Client: My target is the YhcG N-terminal domain-containing protein from Robinsoniella, possibly just one domain of it: MVDNKDLQVATNQYTSSVVSEIKTILDSSRNKVAAQVNTKLLSTYWKIGEIIVRYEQNDQIRAAYGENTLKQLSKSLSKEFGKGFSRSNIYNMRLFYLSYQKIQTVSGKLSWSHYCELLSFVLLCTSSGRNIKYSLPLQNFC

My starting design is this nanobody: EVQLVESGGGVVQPGGSLRLSCVASRIPVEFHNMAWYRQTPGNQRDWLATIRFNGKLYYADSVKGRFTVSRDNAKNTVYLQMNSLRPEDTALYYCRDGFLDYWGQGTLVTVSS

Structure prediction before any mutation:
């Protein structure tokens, strides 16, 4: 009887190699789909930010007093579209647009949550000229 | 949390000048509509001047020509330059972020001989 252990080792190596190549194909496909979905979501939030800013610029009645519309806008958007339109999230969409005025500077490899964190760190960097203790992917904003 | 801290108030003679500063934390003054108000005892806060996120400037008629609002985005600071001061300019002066509706604590300006 030729060594059964040698046959099992050869079968395990074959199986491991096939599984590895299939895993590479599956992981690549899953990553591409996730990146495309994330890119579309980021583009959508950027466009929502643009809309908010554009209407703010055309509101001559409220312009002199610096009036706040985020609360009312959040209420109306949440009623119409549901979750995702908190005051803080809408504020971040507006800030996202103002911070990345060209959509091509927005990386599809970062999620919306990561951009919200980056925007929060930029606010810390711009307030009172305080020093930054930690490096961020976008540290040069400081 | 957002803080607005005014400074630069004091006592000055009629015809004098003062520059008020408003240092903001946790909001970028560049992207907000920042305004100056003042209040005398027993009265409502009166709007004086606004610098909008797009750089446009607005002034109340009572201060137009005498007061100038400006900002330094690198220092995250808004200024109110007050010239040709009069006794009726005596008030507590406030910085306001109209976008998130935050107010500073105020800085006192007294114009008297």
């Amino acid at each position: 009887m030729v060594d059964n252990k040698d046959l099992q080792v050869a079968t395990n190596q074959y199986t491991s190699s096939v599984v590895s190549e299939i895993k590479t194909i599956l992981d690549s496909s899953r990553n591409k789909v996730a990146a495309q979905v994330n890119t579309k979501l980021l583009s959508t939030y950027w466009k929502i930010g643009e809309i908010i800013v554009r209407y703010e610029q055309n509101d001559q009645i409220r312009a002199a007093y610096g009036e706040n519309t985020l609360k009312q806008l959040s209420k109306s958007l949440s009623k119409e579209f549901g979750k995702g339109f908190s005051r803080s999230n809408i504020y971040n969409m507006r800030l996202f647009y103002l911070s990345y005025q060209k959509i091509q500077t927005v990386s599809g490899k970062l999620s919306w949550s990561h951009y919200c964190e980056l925007l929060s760190f930029v606010l810390l960097c711009t307030s009172s000229g305080r020093n930054i203790k930690y490096s961020l992917p976008l540290q040069n904003f400081c | 949390e957002v803080q607005l801290v005014e400074s630069g108030g004091g006592v000055v003679q009629p015809g004098g000048s003062l520059r008020l500063s408003c240092v903001a934390s946790r909001i970028p003054v560049e992207f907000h509509n920042m305004a100056w108000y003042r209040q005398t005892p027993g009265n409502q806060r009166d709007w004086l001047a606004t610098i909008r996120f797009n750089g446009k400037l607005y002034y109340a008629d009572s201060v137009k020509g005498r007061f100038t609002v400006s900002r330094d985005n690198a220092k995250n600071t808004v200024y109110l330059q007050m010239n040709s001061l009069r006794p009726e300019d005596t008030a507590l002066y406030y910085c306001r972020d109209g976008f998130l509706d935050y107010w500073g604590q105020g800085t006192l300006v007294t114009v008297s001989s």

How does it sit?

Consultant: Every structure I describe, and every gain, loss or tie, is a computed estimate rather than a measurement. Numbering runs sequentially along each chain.

In the binder's CDR1, F31 rests on target L95 and L98, while H32 hydrogen-bonds to target Y91. In CDR2, R52 hydrogen-bonds to the backbone of target E56, and F53 lies against target V53, E56 and Q57. In CDR3, F99 nestles among target L70, Y91 and R94, and L100 also meets Y91.

Client: I need a binder at least as good as this start, the running best. Does G98D clear that bar?

Consultant: Yes, it is predicted to match it. In CDR3, G98 makes a backbone hydrogen bond with target N68, whereas aspartate only grazes target Y65, G66 and E67. That bond seems dispensable, but a tie leaves the running best in place.

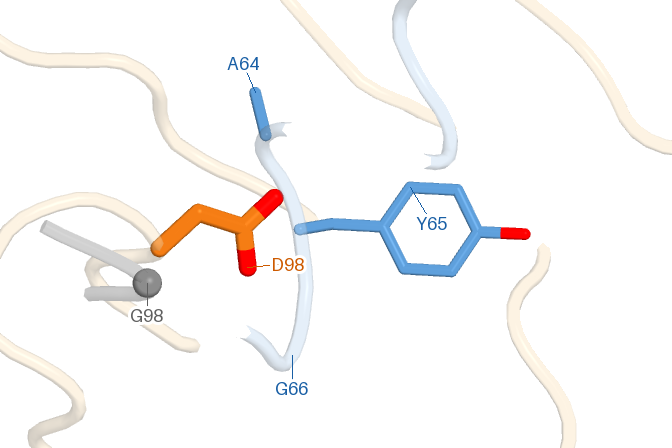
G98D beside target A64, Y65 and G66, with the old side chain gray, the new one orange and target residues blue. In every panel, a dashed line is a polar contact in that particular model; the text counts only contacts that most of the models share.

Client: Is Y58M/D101L expected to enhance or reduce affinity?

Consultant: It is expected to do neither. In CDR2, methionine covers target A63 and A64 as tyrosine does, so a plain nonpolar surface may suffice. CDR3 position 101 only brushes target N68 with either side chain.

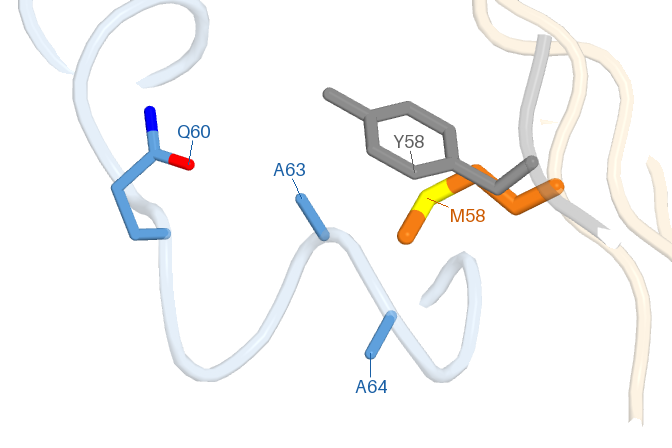
Y58M with target Q60, A63 and A64.

Client: What is your verdict on K56R: a help, a hindrance or neither?

Consultant: Neither, by prediction. The binder's K56, in CDR2, skims target Q60, and arginine skims Q57 instead. The positive charge stays, and neither residue engages much.

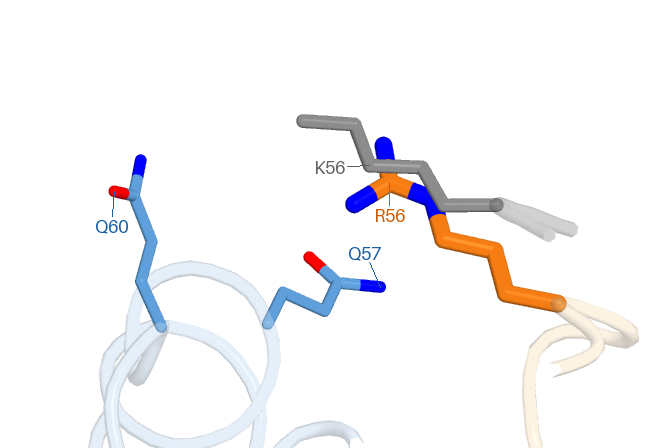
K56R with target Q57 and Q60.

Client: Explain what R52T/F99W does to binding.

Consultant: It leaves predicted binding about unchanged. Threonine keeps contact with target A63 but loses arginine's hydrogen bond to the E56 backbone. Tryptophan retains target L70 and R94, gives up N68 and Y91, reaches I52 and hydrogen-bonds to E56. The gains and losses may cancel.

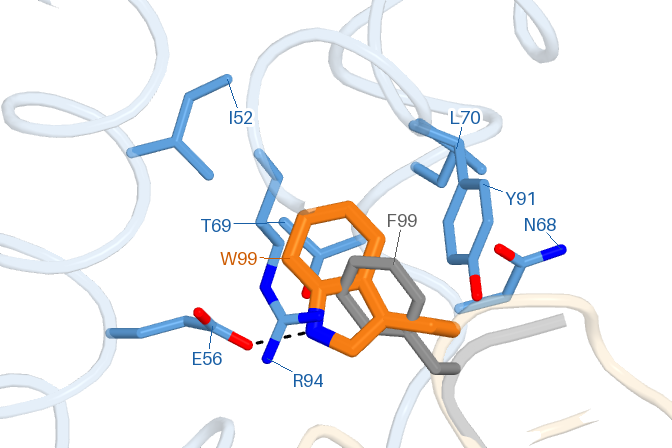
F99W with target I52, E56, N68, T69, L70, Y91 and R94.

Client: Does R26E/F99R bind less or more avidly than the running best?

Consultant: Less avidly, the prediction says, and no reliable pose emerges. The design reverses the charge of CDR1's R26, which leans on target L124, and replaces the ring lying among target L70, Y91 and R94. Arginine could be unwelcome in that largely nonpolar spot beside another arginine, but I cannot separate the two mutations.

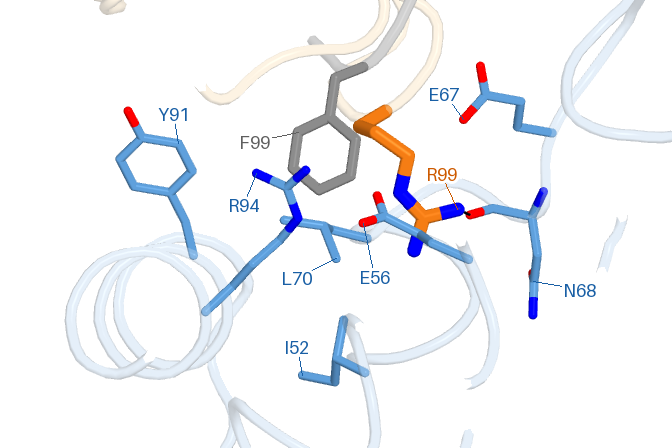
F99R with target I52, E56, E67, N68, L70, Y91 and R94.

Client: Is R26M at least as good as the running best?

Consultant: Yes, it matches it in the model. Methionine lies against target L124 as arginine does, which suggests that this contact needs no charge.

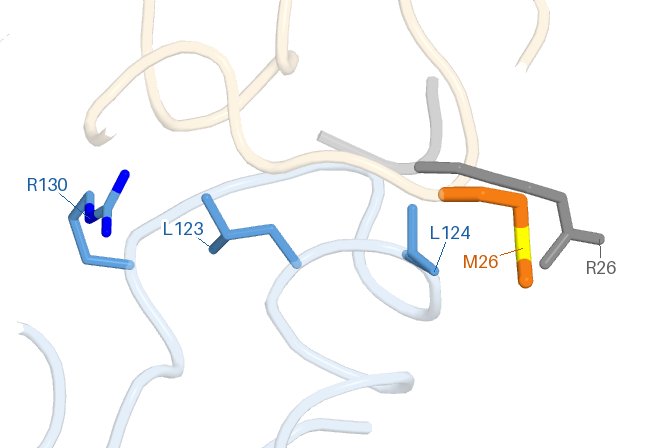
R26M with target L123, L124 and R130.

Client: Should I expect R52S/L100Y to raise or lower affinity?

Consultant: Expect neither. Serine loses the bond to target E56 and scarcely reaches A63, while tyrosine only skirts target R87 and Y91. CDR3 trades a backbone hydrogen bond to target N68 for others to G66 and R87, which may compensate.

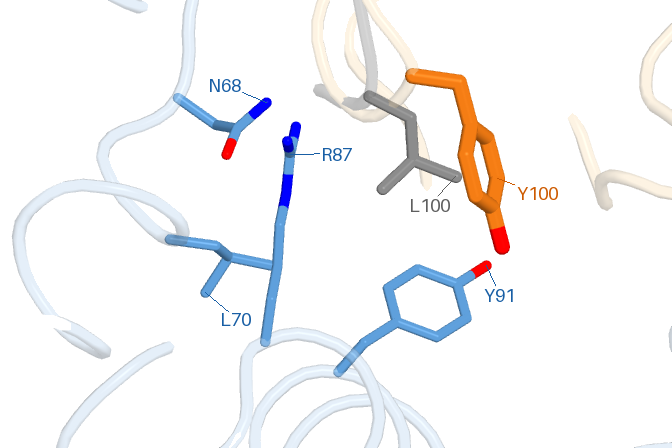
L100Y with target N68, L70, R87 and Y91.

Client: Is R26K a help, a hindrance or neither?

Consultant: Neither, as computed. Lysine leaves target L124 and just brushes L123, so that contact appears to count for little. The start remains the running best.

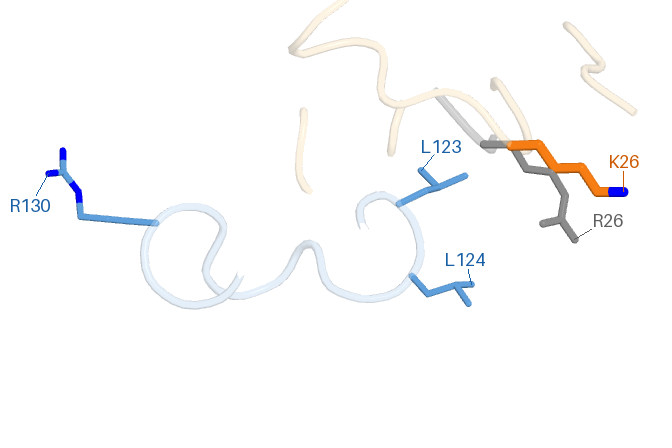
R26K with target L123, L124 and R130.

Client: What does R52L/G98P do to binding?

Consultant: It enhances predicted binding, and this design becomes the running best. The pose shifts. Leucine rests against target Q60, replacing arginine's contacts with E56 and A63. Proline lacks glycine's backbone bond to target N68 and lightly touches A63, A64, G66 and T69. Elsewhere, the binder's F31 gains target Y134, F53 gains L98 and Y58 gains I61.

Proline may stiffen CDR3 while leucine suits the new position of CDR2, but neither can be credited alone.

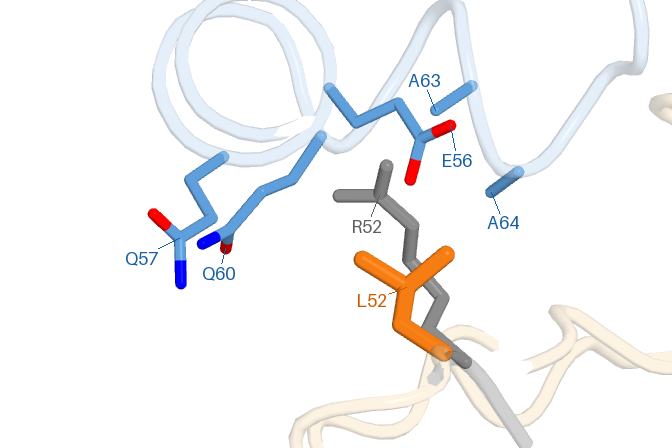
R52L with target E56, Q57, Q60, A63 and A64.

Client: Does L52I bind less or more avidly than this new running best?

Consultant: Less avidly, by prediction, so leucine stays. Isoleucine meets target Q57 instead of Q60, and the binder's L100 loses target L70, although new contacts form with target S127 and N68. The two side chains are similarly hydrophobic, so shape probably matters: isoleucine branches closer to the backbone.

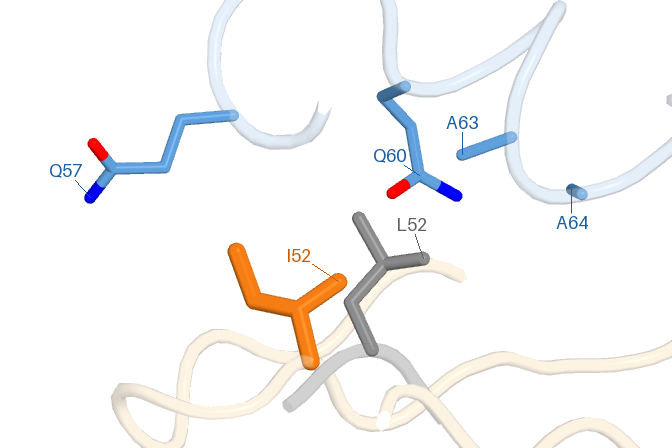
L52I with target Q57, Q60, A63 and A64.

Client: Does L52G/F99W at least equal the running best?

Consultant: No, it is predicted to fall short. Glycine all but loses target Q60. Tryptophan keeps phenylalanine's contacts with target T69, L70 and R94, including a backbone hydrogen bond with L70, and adds I52. Removing leucine is the more visible loss, though the larger ring could contribute.

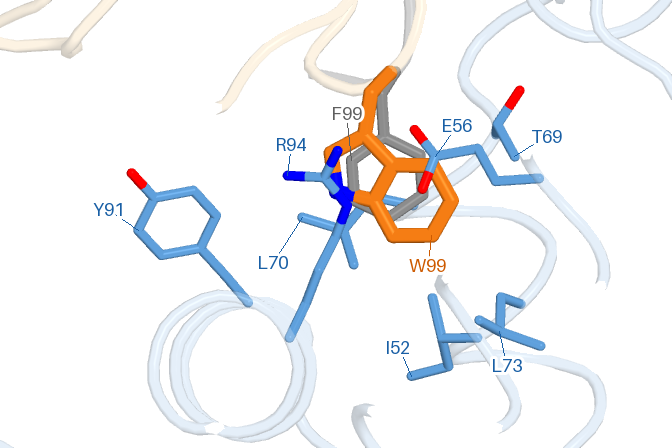
F99W with target I52, E56, T69, L70, L73, Y91 and R94.

Client: Is F53L expected to be affinity-enhancing or affinity-reducing?

Consultant: It is expected to be enhancing, and it joins R52L/G98P in the running best. Phenylalanine spans target V53, Q57 and L98, whereas leucine keeps only Q57. The contacts with target Y134 and I61 also go. These losses do not explain the gain, though a smaller side chain may let CDR2 settle more comfortably.

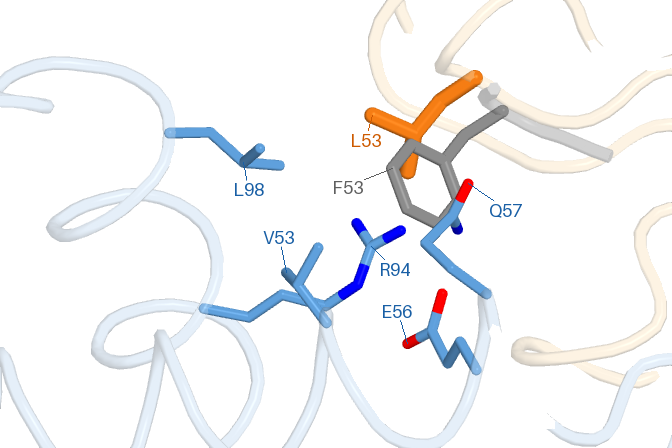
F53L with target V53, E56, Q57, R94 and L98.

Client: And your verdict on L100G?

Consultant: A predicted hindrance. Leucine covers target L70 and Y91, while glycine merely grazes R87. The binder's F99 picks up target L73 and Y91, but D101 loses target T69. Glycine probably leaves a hydrophobic patch poorly covered and may loosen the loop.

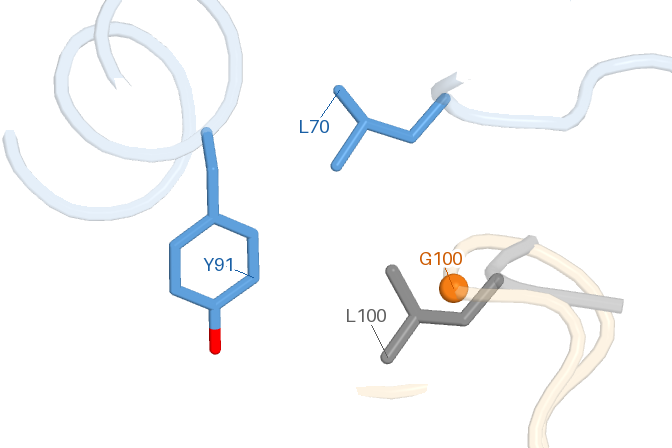
L100G with target L70 and Y91.

Client: Explain what L53R does to binding.

Consultant: It severely impairs predicted binding. Leucine sits against target Q57, but with arginine the binder finds no dependable pose, so I cannot describe new contacts. A long, charged side chain plausibly fits badly near target V53, L98 and the positive R94.

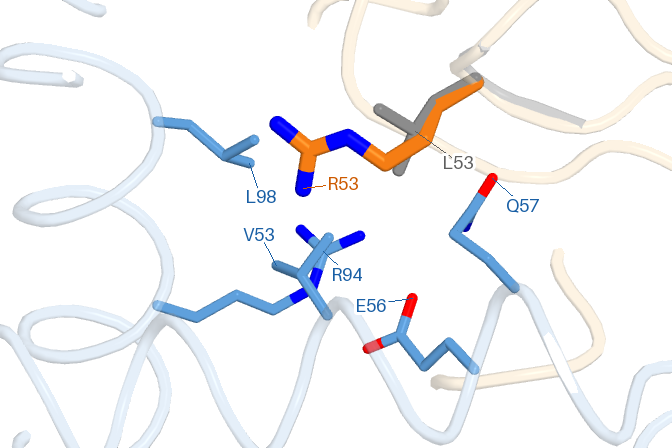
L53R laid onto the earlier design's pose, with target V53, E56, Q57, R94 and L98.

Client: Would H32D bind less or more avidly than the running best?

Consultant: Far less avidly, as modelled. Histidine both presses against target Y91 and hydrogen-bonds to it. Aspartate abandons Y91 for a salt bridge with target R94. Pairing opposite charges sounds attractive, but it apparently cannot replace a ring that offers both close fit and a polar bond.

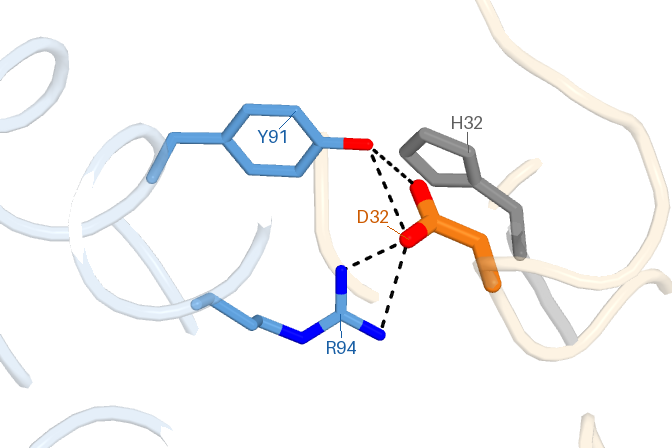
H32D with target Y91 and R94.

Client: I still need at least the running best. Does I27V clear that bar?

Consultant: Yes, it is predicted to match it, so it is not carried forward. In CDR1, isoleucine only brushes target Y91, and valine only brushes T126. This position seems peripheral.

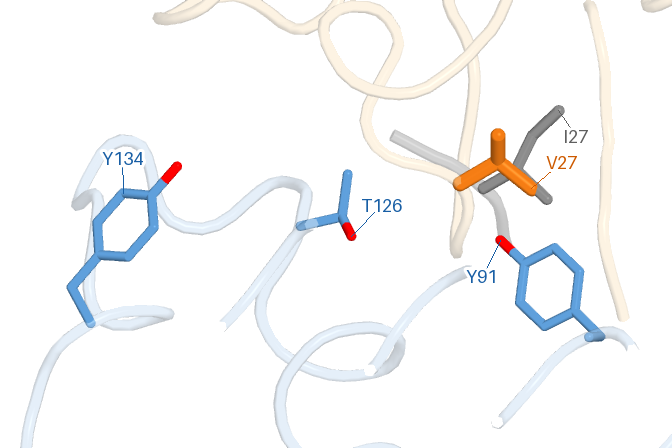
I27V with target Y91, T126 and Y134.

Client: Which design is best overall?

Consultant: The one carrying R52L/F53L/G98P: EVQLVESGGGVVQPGGSLRLSCVASRIPVEFHNMAWYRQTPGNQRDWLATILLNGKLYYADSVKGRFTVSRDNAKNTVYLQMNSLRPEDTALYYCRDPFLDYWGQGTLVTVSS

It is predicted to bind far better than the start, with moderate confidence in the modelled interface.

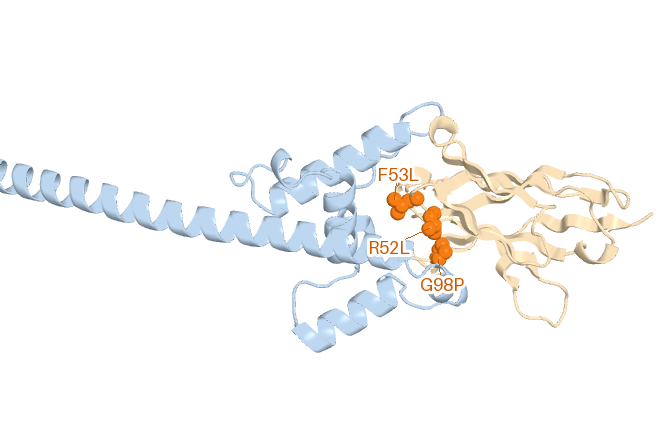
The whole final complex, with the target pale blue, the binder pale orange and the side chains that differ from the start as orange spheres.

Client: So what does this target want from a binder?

Consultant: The predictions favor histidine at binder position 32 and leucine at 100, both against target Y91, with L100 also covering target L70. They favor an aromatic ring at 99, where phenylalanine lies among target I52, E56, T69, L70 and R94. The binder's F31 rests on target L95 and L98, though its importance is untested.

In CDR2 they favor leucines at 52 and 53, which both end up against target Q57. L52 comes paired with proline at 98, beside target A63, where the binder's Y37 and R96 also hydrogen-bond to the target's loop-adjacent helix backbone. Binder positions 26, 27, 56, 58 and 101 tolerate the mostly mild changes that tie.

The predictions argue most strongly against aspartate at 32 and arginine at 53, and also against glycine at 100, isoleucine at 52, and the pairs R26E/F99R and L52G/F99W. Overall, they favor well-fitting, uncharged side chains at the core positions over extra contacts or a new salt bridge.